# Antibody Fv mutations against an archaeal HEPN domain-containing protein

Target, a HEPN domain-containing protein from Archaea: MGPAESQQPDDWHRRGEADLSAAEILLENEGDPQVAAALVQQGVEKHLKGWLLARGWRLIRTHDLQRLLDDASTYEHGLVGYYPLCERLTGFYYLERYPFSVDTPTEDVVLKVLADAREFVEDLLSRSHE

Starting Fv, numbered sequentially along each chain: VH: DVQLQESGPGLVKPSQSLSLTCTVTGYSITSGPGWNWIRQFPGNELEWMGYISSLGDTSYNPSLKSRISITRDTSKNQFFLQLNPVTTEDTATYYCARLDDDSGELAYWGQGTLVTVSA VL: DIKMTQSPSLMSASPGEKVTMTCSASSSVSLFYWYQQKPRSSPKPWIYLTSNLASGVPARFSGSGSGTSYSLTISSMEAEDAATYYCQQFKSGRMTFGAGTKLEIK

Computed backbone of the complex, before any changes:
Amino acid sequence: MGPAESQQPDDWHRRGEADLSAAEILLENEGDPQVAAALVQQGVEKHLKGWLLARGWRLIRTHDLQRLLDDASTYEHGLVGYYPLCERLTGFYYLERYPFSVDTPTEDVVLKVLADAREFVEDLLSRSHE
Amino acid sequence: DVQLQESGPGLVKPSQSLSLTCTVTGYSITSGPGWNWIRQFPGNELEWMGYISSLGDTSYNPSLKSRISITRDTSKNQFFLQLNPVTTEDTATYYCARLDDDSGELAYWGQGTLVTVSA
Amino acid sequence: DIKMTQSPSLMSASPGEKVTMTCSASSSVSLFYWYQQKPRSSPKPWIYLTSNLASGVPARFSGSGSGTSYSLTISSMEAEDAATYYCQQFKSGRMTFGAGTKLEIK
Repeated sequence: MGPAESQQPDDWHRRGEADLSAAEILLENEGDPQVAAALVQQGVEKHLKGWLLARGWRLIRTHDLQRLLDDASTYEHGLVGYYPLCERLTGFYYLERYPFSVDTPTEDVVLKVLADAREFVEDLLSRSHE
Repeated sequence: DVQLQESGPGLVKPSQSLSLTCTVTGYSITSGPGWNWIRQFPGNELEWMGYISSLGDTSYNPSLKSRISITRDTSKNQFFLQLNPVTTEDTATYYCARLDDDSGELAYWGQGTLVTVSA
Repeated sequence: DIKMTQSPSLMSASPGEKVTMTCSASSSVSLFYWYQQKPRSSPKPWIYLTSNLASGVPARFSGSGSGTSYSLTISSMEAEDAATYYCQQFKSGRMTFGAGTKLEIK
């Protein structure tokens, strides 16, 4: 029996930040943009889960960031502007996992998405919760 | 005070493009959760058409997705609706509206502009 | 897409009567709102997040509901409450309005 997923918000934020940092390093070193895009999705997913767990949310296993943002919006109603970003990021997870015969994102696209993701995570972390 | 004002032609011919401008004062369109277009048909039914976020990303009503484009000009603090092509069924009063930062409600509405689509 | 059904489409009430109107969704929604609209005016925020009164809304208004079933109640009808009330849901970056309940004063 494998270990259970952590219920600690800080574990998720730490792993999320590691994913975002890895995406940045990959892009800085001419790494595959599609792999970097998947890491950006994973980083945001983990930060969202950590943020939700800190508010008493019950952990669910999903890679659908719009689904996670629906739950987050019940706690912070001003997050609705991030739905298009979350939809785009969710697509990157499935593209990397399943190599479809479709165009992959360019480096410039992924750099923009990483910057937007960082802004979103910064906004999430700035919202206080007791 | 946040104010939104719709402008554009009141009459458009079928098969052509409808273009509207929302001019925003008192608040930057690069802030806030979403900048929306909503229309109200002659029978008073409301339809959310879509929004553009502070990041410049869009979310559209799926029923309009093949015909709608929402864009912005941050230097003029304006956002735009383009609907192409239009039919007489697109005759409506068009509103622009902003979501509230905290509640997510459509808190600020323009006065609306009537667009008639007819030959 | 989530469909919102408002009932009744039209109703009348005398001053002092309790008024209840309903809104049902075809599936669970995330966020829920009510708007009031009077003739020749844009809709106004009325009740946000199911049960919170928007600024300036009289205390005789209340909202309740969860999941797929929501209601707006006026404890004692006043003439200025005559208007059309729209419900609105938000989920997954998309919004849907109900067709409205027109409330008239007797």

All structures and binding outcomes here came from computation rather than experiment.

## Design 1: heavy L99->F

Heavy L99->F, assessed against the target, gave a large gain in predicted affinity. In CDR-H3, leucine had only grazed target V80, whereas phenylalanine packed against it, probably covering this hydrophobic side chain more fully. Heavy D102 also gained a backbone-to-backbone hydrogen bond with target G78. This design became the baseline.

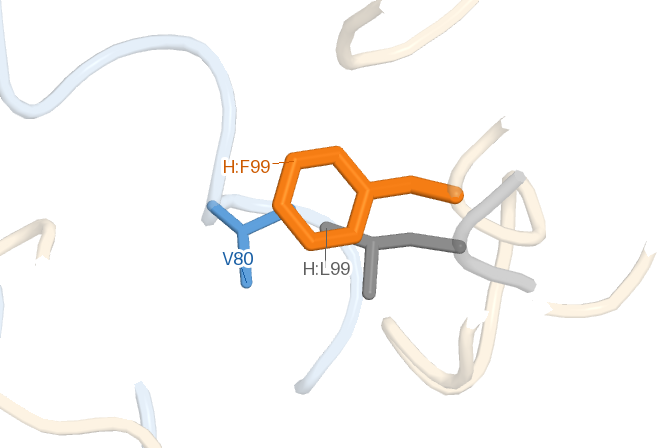
Heavy L99->F beside target V80, with the old side chain gray, the new one orange and target residues blue. Throughout, dashed lines are the polar contacts of just the one model drawn; the text follows the consensus of the predictions, so the two can differ.

## Design 2: heavy L55->Q and S59->D

With heavy L55->Q and S59->D, both in CDR-H2, predicted binding suffered. Glutamine gave up leucine's packing on target Y82 but added hydrogen bonds to target E119 and the D116 backbone. The new aspartate packed on target P84 and sat near E87, where repulsion may have outweighed those bonds. Neither mutation was kept.

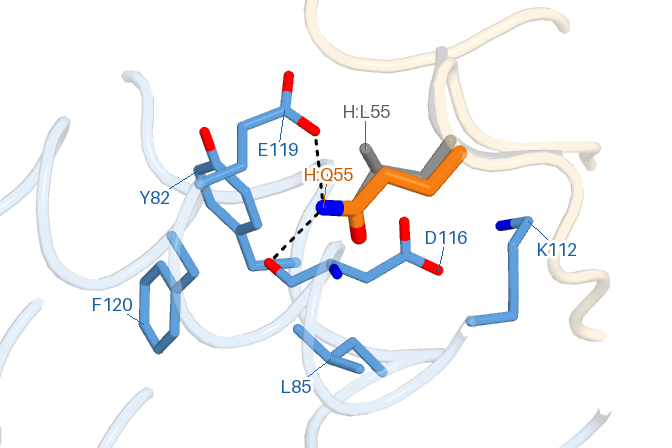
Heavy L55->Q with target Y82, K112, D116 and E119.

## Design 3: heavy S103->R and G104->L, light L31->R

After heavy S103->R, heavy G104->L and light L31->R, the modelled interface was much less stable. Heavy R103 found no steady partner, although heavy L104 packed on target V80 and light R31 hydrogen-bonded to the target S73 backbone. Heavy D101 replaced D102 as the partner of target G78, and light L49 lost its packing on target H77. The added bulk may have shifted CDR-H3. The baseline stayed.

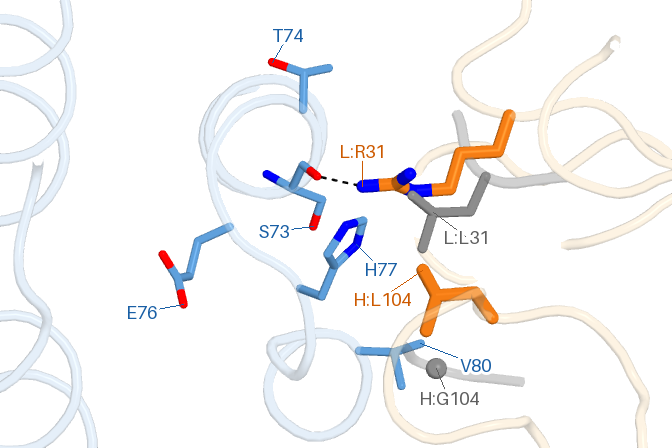
Light L31->R and heavy G104->L with target S73, H77 and V80.

## Design 4: light S30->N

Light S30->N yielded a binder predicted to grip about as firmly as the baseline. In CDR-L1, serine had skimmed target D70 and S73. The longer asparagine packed on D70 and hydrogen-bonded to its backbone, perhaps only replacing bonds to water. It was not adopted here.

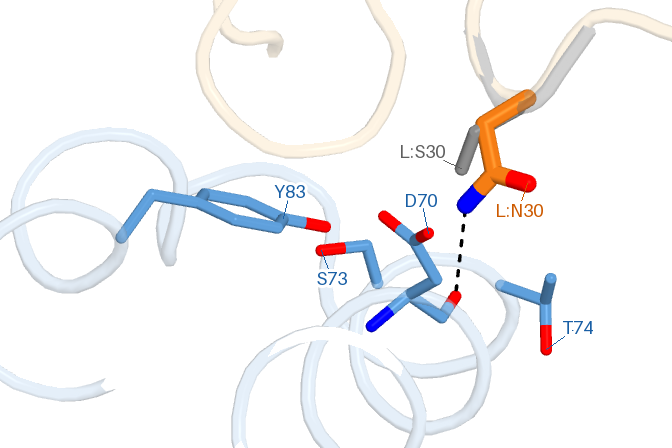
Light S30->N with target D70 and S73.

## Design 5: light S30->N and S92->R

Light S30->N with S92->R produced a gain in predicted affinity. In CDR-L3, arginine kept serine's backbone hydrogen bonds to target Q66 and D70, lost its side-chain bond to D70, and added a salt bridge with D64 and packing on Q66. Asparagine repeated its earlier contacts and had been neutral alone, so the gain likely came from a long, positive side chain reaching this acidic patch. Both mutations entered the baseline.

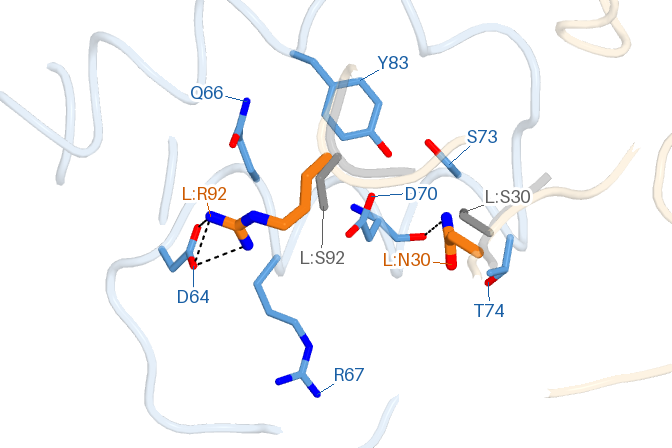
Light S92->R and S30->N with target D64, Q66, D70 and S73.

## Design 6: heavy Y51->F, light L31->V

Computed binding was essentially unaffected by heavy Y51->F and light L31->V. Removing the tyrosine hydroxyl cost a hydrogen bond to the target V80 backbone, but the ring still packed on target P84. The shorter valine largely withdrew from target S73. Neither lost contact seemed important, and the baseline stood.

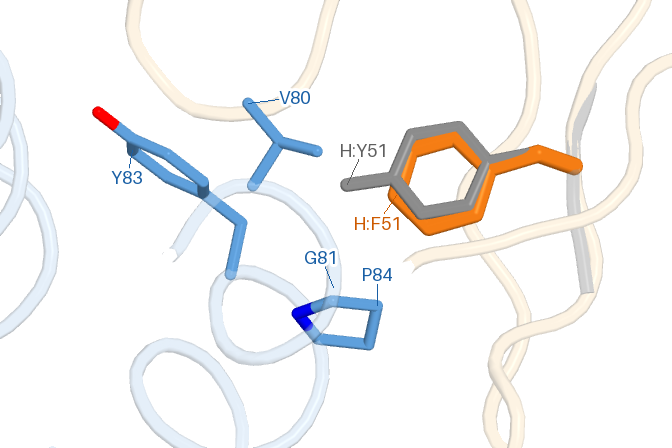
Heavy Y51->F with target V80 and P84.

## Design 7: light K91->R

After light K91->R, the modelled interface was about as stable as before. Lysine in CDR-L3 had hardly reached target D70, while arginine formed a salt bridge with it. The cost of stripping water from both charges may have offset the attraction. Lysine was retained.

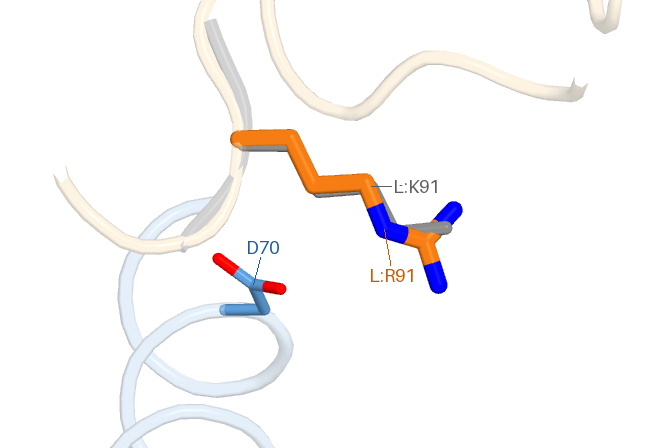
Light K91->R beside target D70.

## Design 8: heavy D102->T and G104->R, light R92->V

Heavy D102->T, heavy G104->R and light R92->V yielded a binder predicted to hold far less firmly. No reliable pose emerged, so new contacts could not be read. Valine could not have kept the salt bridge to target D64, and arginine may have crowded CDR-H3 near target H77, but the causes were inseparable. All were discarded.

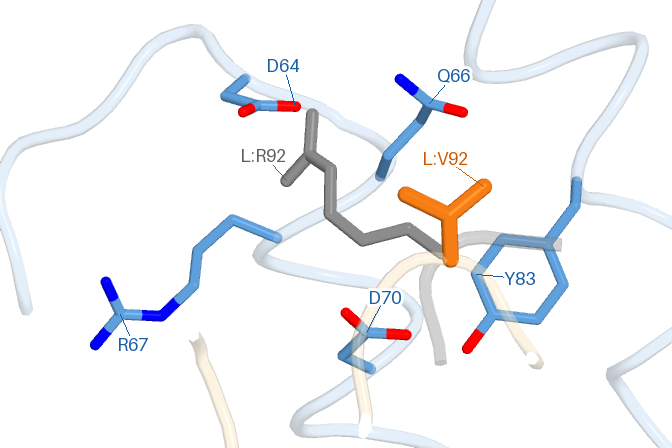
Light R92->V with target D64, Q66 and D70.

## Design 9: light K91->Y and R92->W

Light K91->Y with R92->W brought a large loss in predicted affinity. Tyrosine, like lysine, scarcely met target D70. Tryptophan lay against target D64, Q66, R67 and D70, but without arginine's salt bridge or backbone hydrogen bonds. Heavy P33 and S53 also lost their packing on target V80 and G81. A bulky ring appeared a poor substitute on this polar surface, and the pair was dropped.

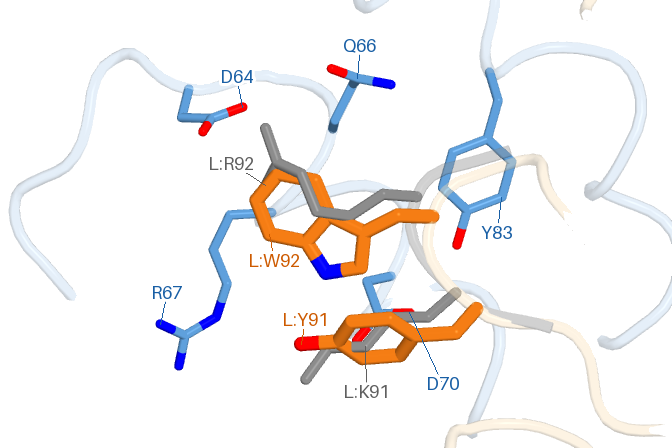
Light R92->W and K91->Y with target D64, Q66, R67 and D70.

## Design 10: heavy Y51->F, light N30->I and F90->I

As for heavy Y51->F with light N30->I and F90->I, predicted binding hardly changed. Heavy F51 and light I30 lost their hydrogen bonds to the target backbone but still packed on target P84 and D70, respectively. Light I90 kept target V80 and let go of Y83. New packing by heavy F51 on target G81 and light L31 on target H77 may have compensated. The baseline remained.

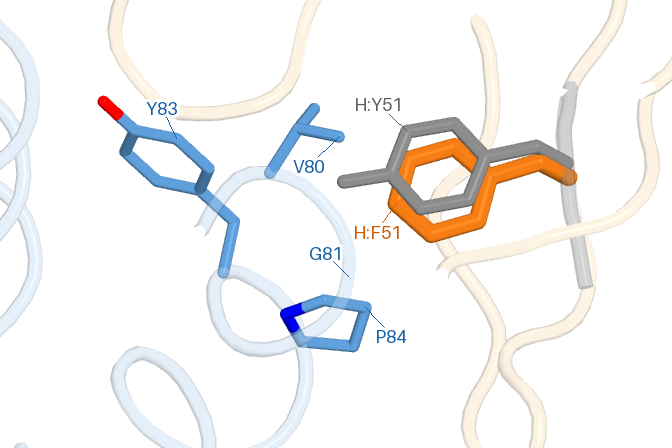
Heavy Y51->F with target V80, G81 and P84.

## Design 11: heavy D57->W and D101->Y, light G93->V

Following heavy D57->W, heavy D101->Y and light G93->V, the interface was predicted to be far less stable. Tryptophan traded a salt bridge with target R88 for broad packing on target P84, L85, R88 and V113 and a hydrogen bond to D116. Tyrosine hydrogen-bonded to target G78, D123 and R127, and valine packed on target Y83. Heavy P33 and S53 lost packing, but the contacts did not readily explain so large a drop. None was kept.

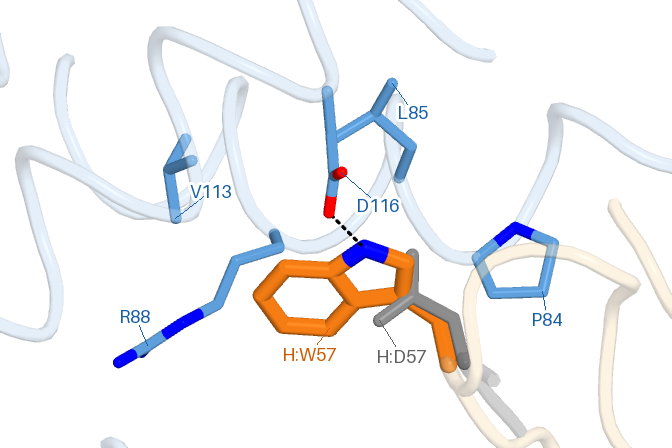
Heavy D57->W with target P84, L85, R88, V113 and D116.

## Design 12: heavy Y51->L, T58->A and D102->Y

Heavy Y51->L, T58->A and D102->Y gave a binder expected to grip about as firmly as the baseline. Leucine lost the hydrogen bond to target V80 yet still packed on P84, suggesting that an aromatic ring was unnecessary. The other two positions remained marginal, while heavy S59 gained a hydrogen bond to target E87. The baseline was unchanged.

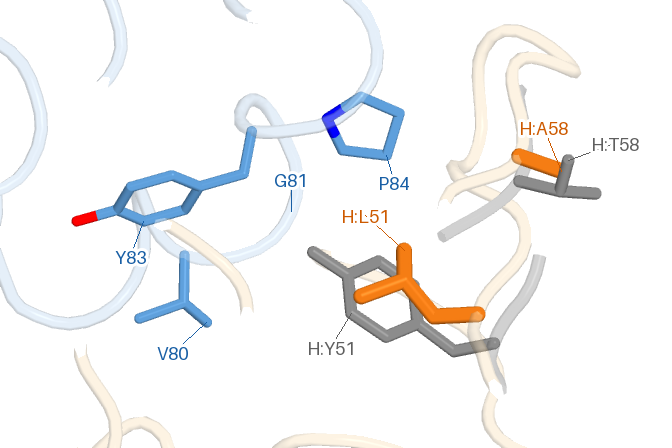
Heavy Y51->L and T58->A with target V80 and P84.

## Design 13: heavy L55->K, D57->Y and T58->S

Heavy L55->K, D57->Y and T58->S together raised predicted affinity. Lysine gave up packing on target Y82 but formed a salt bridge with E119 and a backbone hydrogen bond to K112. Tyrosine sacrificed the salt bridge to target R88, removed a negative charge near D116, hydrogen-bonded to D116 and packed across P84, L85, R88 and V113. Serine stayed peripheral.

Better charge matching was a plausible cause, though no mutation was isolated. Tryptophan had made similar contacts in design 11, so packing at heavy 57 guaranteed nothing. All three joined the baseline.

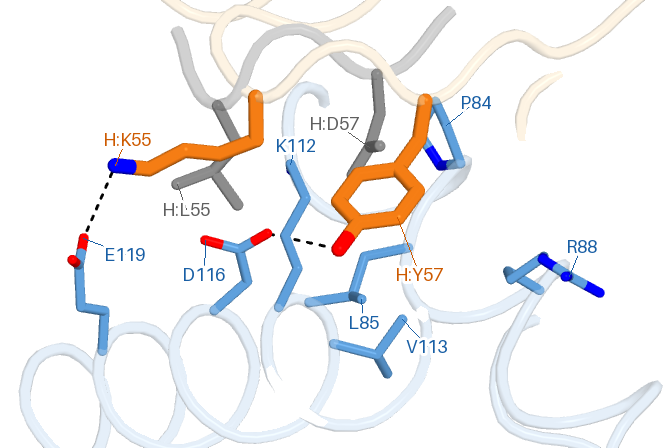
Heavy D57->Y and L55->K with target P84, R88, D116 and E119.

## Design 14: heavy P33->T, light F90->S and R92->I

With heavy P33->T, light F90->S and light R92->I, predicted binding suffered severely, and the complex could not be modelled with confidence. Proline and phenylalanine had both packed on target V80, and arginine had paired with target D64. Disturbing both patches at once may have been too much. The baseline was kept.

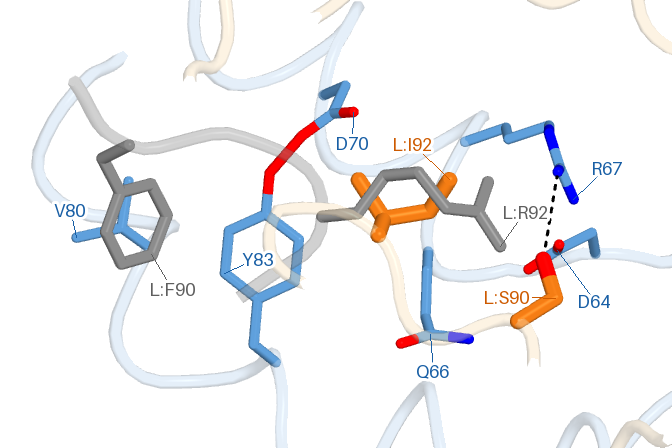
Light R92->I and F90->S with target D64, D70, V80 and Y83.

## Design 15: heavy P33->T, light N30->V

Heavy P33->T and light N30->V left the modelled interface about as stable as before. In CDR-H1, threonine only brushed target V80, while valine packed on target D70 without asparagine's hydrogen bond. This tolerance pointed to the light-chain mutations as the likelier problem in design 14. Neither change was adopted.

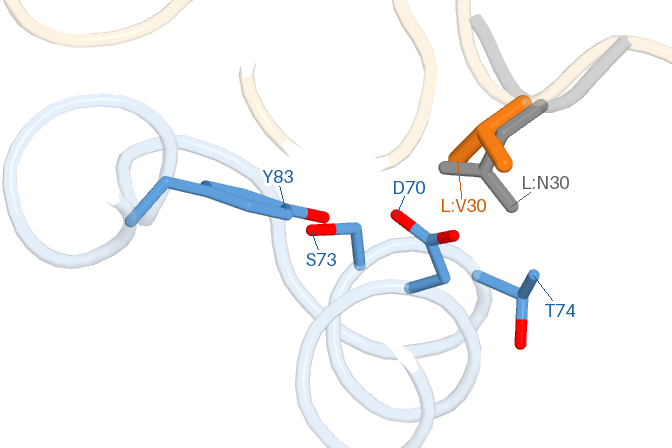
Light N30->V with target D70 and S73.

## Design 16: heavy K55->R and D101->N

Heavy K55->R and D101->N yielded a binder with much the same predicted grip. Arginine reproduced lysine's contacts, including the salt bridge with target E119, so either positive side chain seemed suitable. Asparagine, like aspartate, only grazed target G78. The baseline stood.

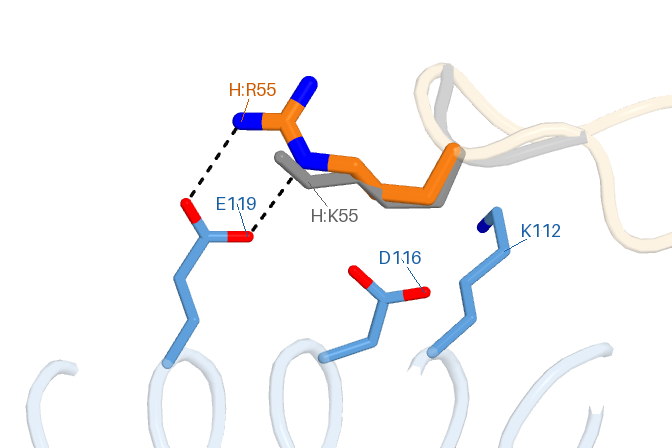
Heavy K55->R with target K112, D116 and E119.

## Design 17: light R92->E

Light R92->E caused a large loss in predicted affinity. The backbone hydrogen bonds to target Q66 and D70 survived, but the salt bridge gave way to a negative charge near target D64 and D70. Heavy K55 also lost contacts with target K112 and D116. This single mutation was the clearest evidence that charge mattered here, and arginine stayed.

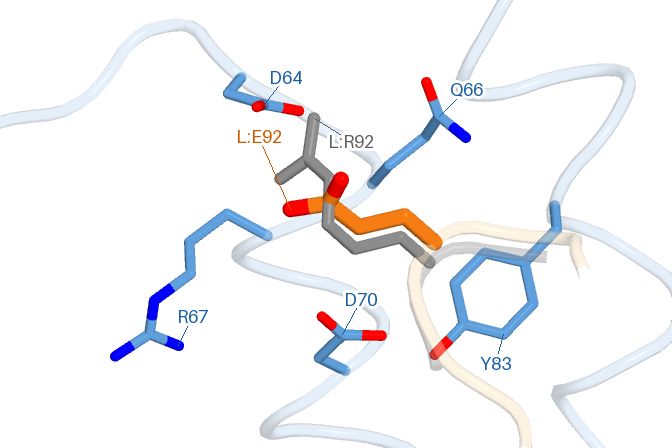
Light R92->E with target D64, Q66 and D70.

## Final design and target preferences

Design 13 was the best overall, with a confidently modelled interface and far stronger predicted binding than the start. It carried heavy L55->K, D57->Y, T58->S and L99->F, and light S30->N and S92->R.

Final sequence: VH: DVQLQESGPGLVKPSQSLSLTCTVTGYSITSGPGWNWIRQFPGNELEWMGYISSKGYSSYNPSLKSRISITRDTSKNQFFLQLNPVTTEDTATYYCARFDDDSGELAYWGQGTLVTVSA VL: DIKMTQSPSLMSASPGEKVTMTCSASSSVNLFYWYQQKPRSSPKPWIYLTSNLASGVPARFSGSGSGTSYSLTISSMEAEDAATYYCQQFKRGRMTFGAGTKLEIK

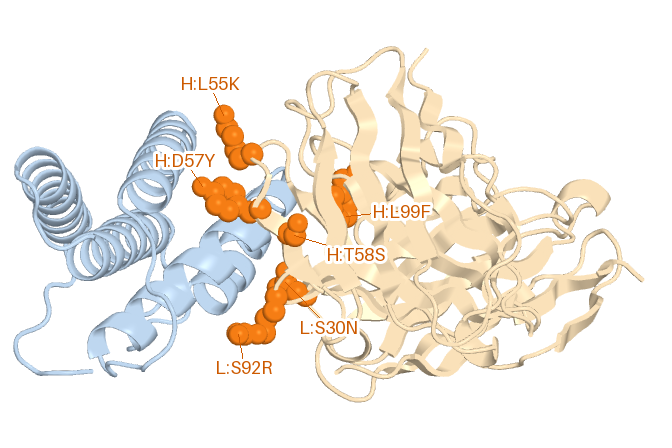
The final complex, with the target pale blue, the binder pale orange and side chains that differ from the start as orange spheres.

The predictions favored hydrophobic cover for target V80 and positive charge at two acidic patches. Phenylalanine at heavy 99 and arginine at light 92, facing target D64 and D70, had the strongest support. Lysine or arginine at heavy 55 suited target E119 and was favored in combination with tyrosine at heavy 57, which spanned target P84 to D116. Heavy 51 and light 90 accepted smaller hydrophobic residues, and heavy 33 and light 30 were also tolerant.

The predictions argued against negative charge at light 92 and, less certainly, at heavy 59 near target E87. Every design with a bulky residue at heavy 104 or a hydrophobic one at light 92 fared much worse, though always alongside other mutations. Additional contacts alone did not reliably improve predicted binding.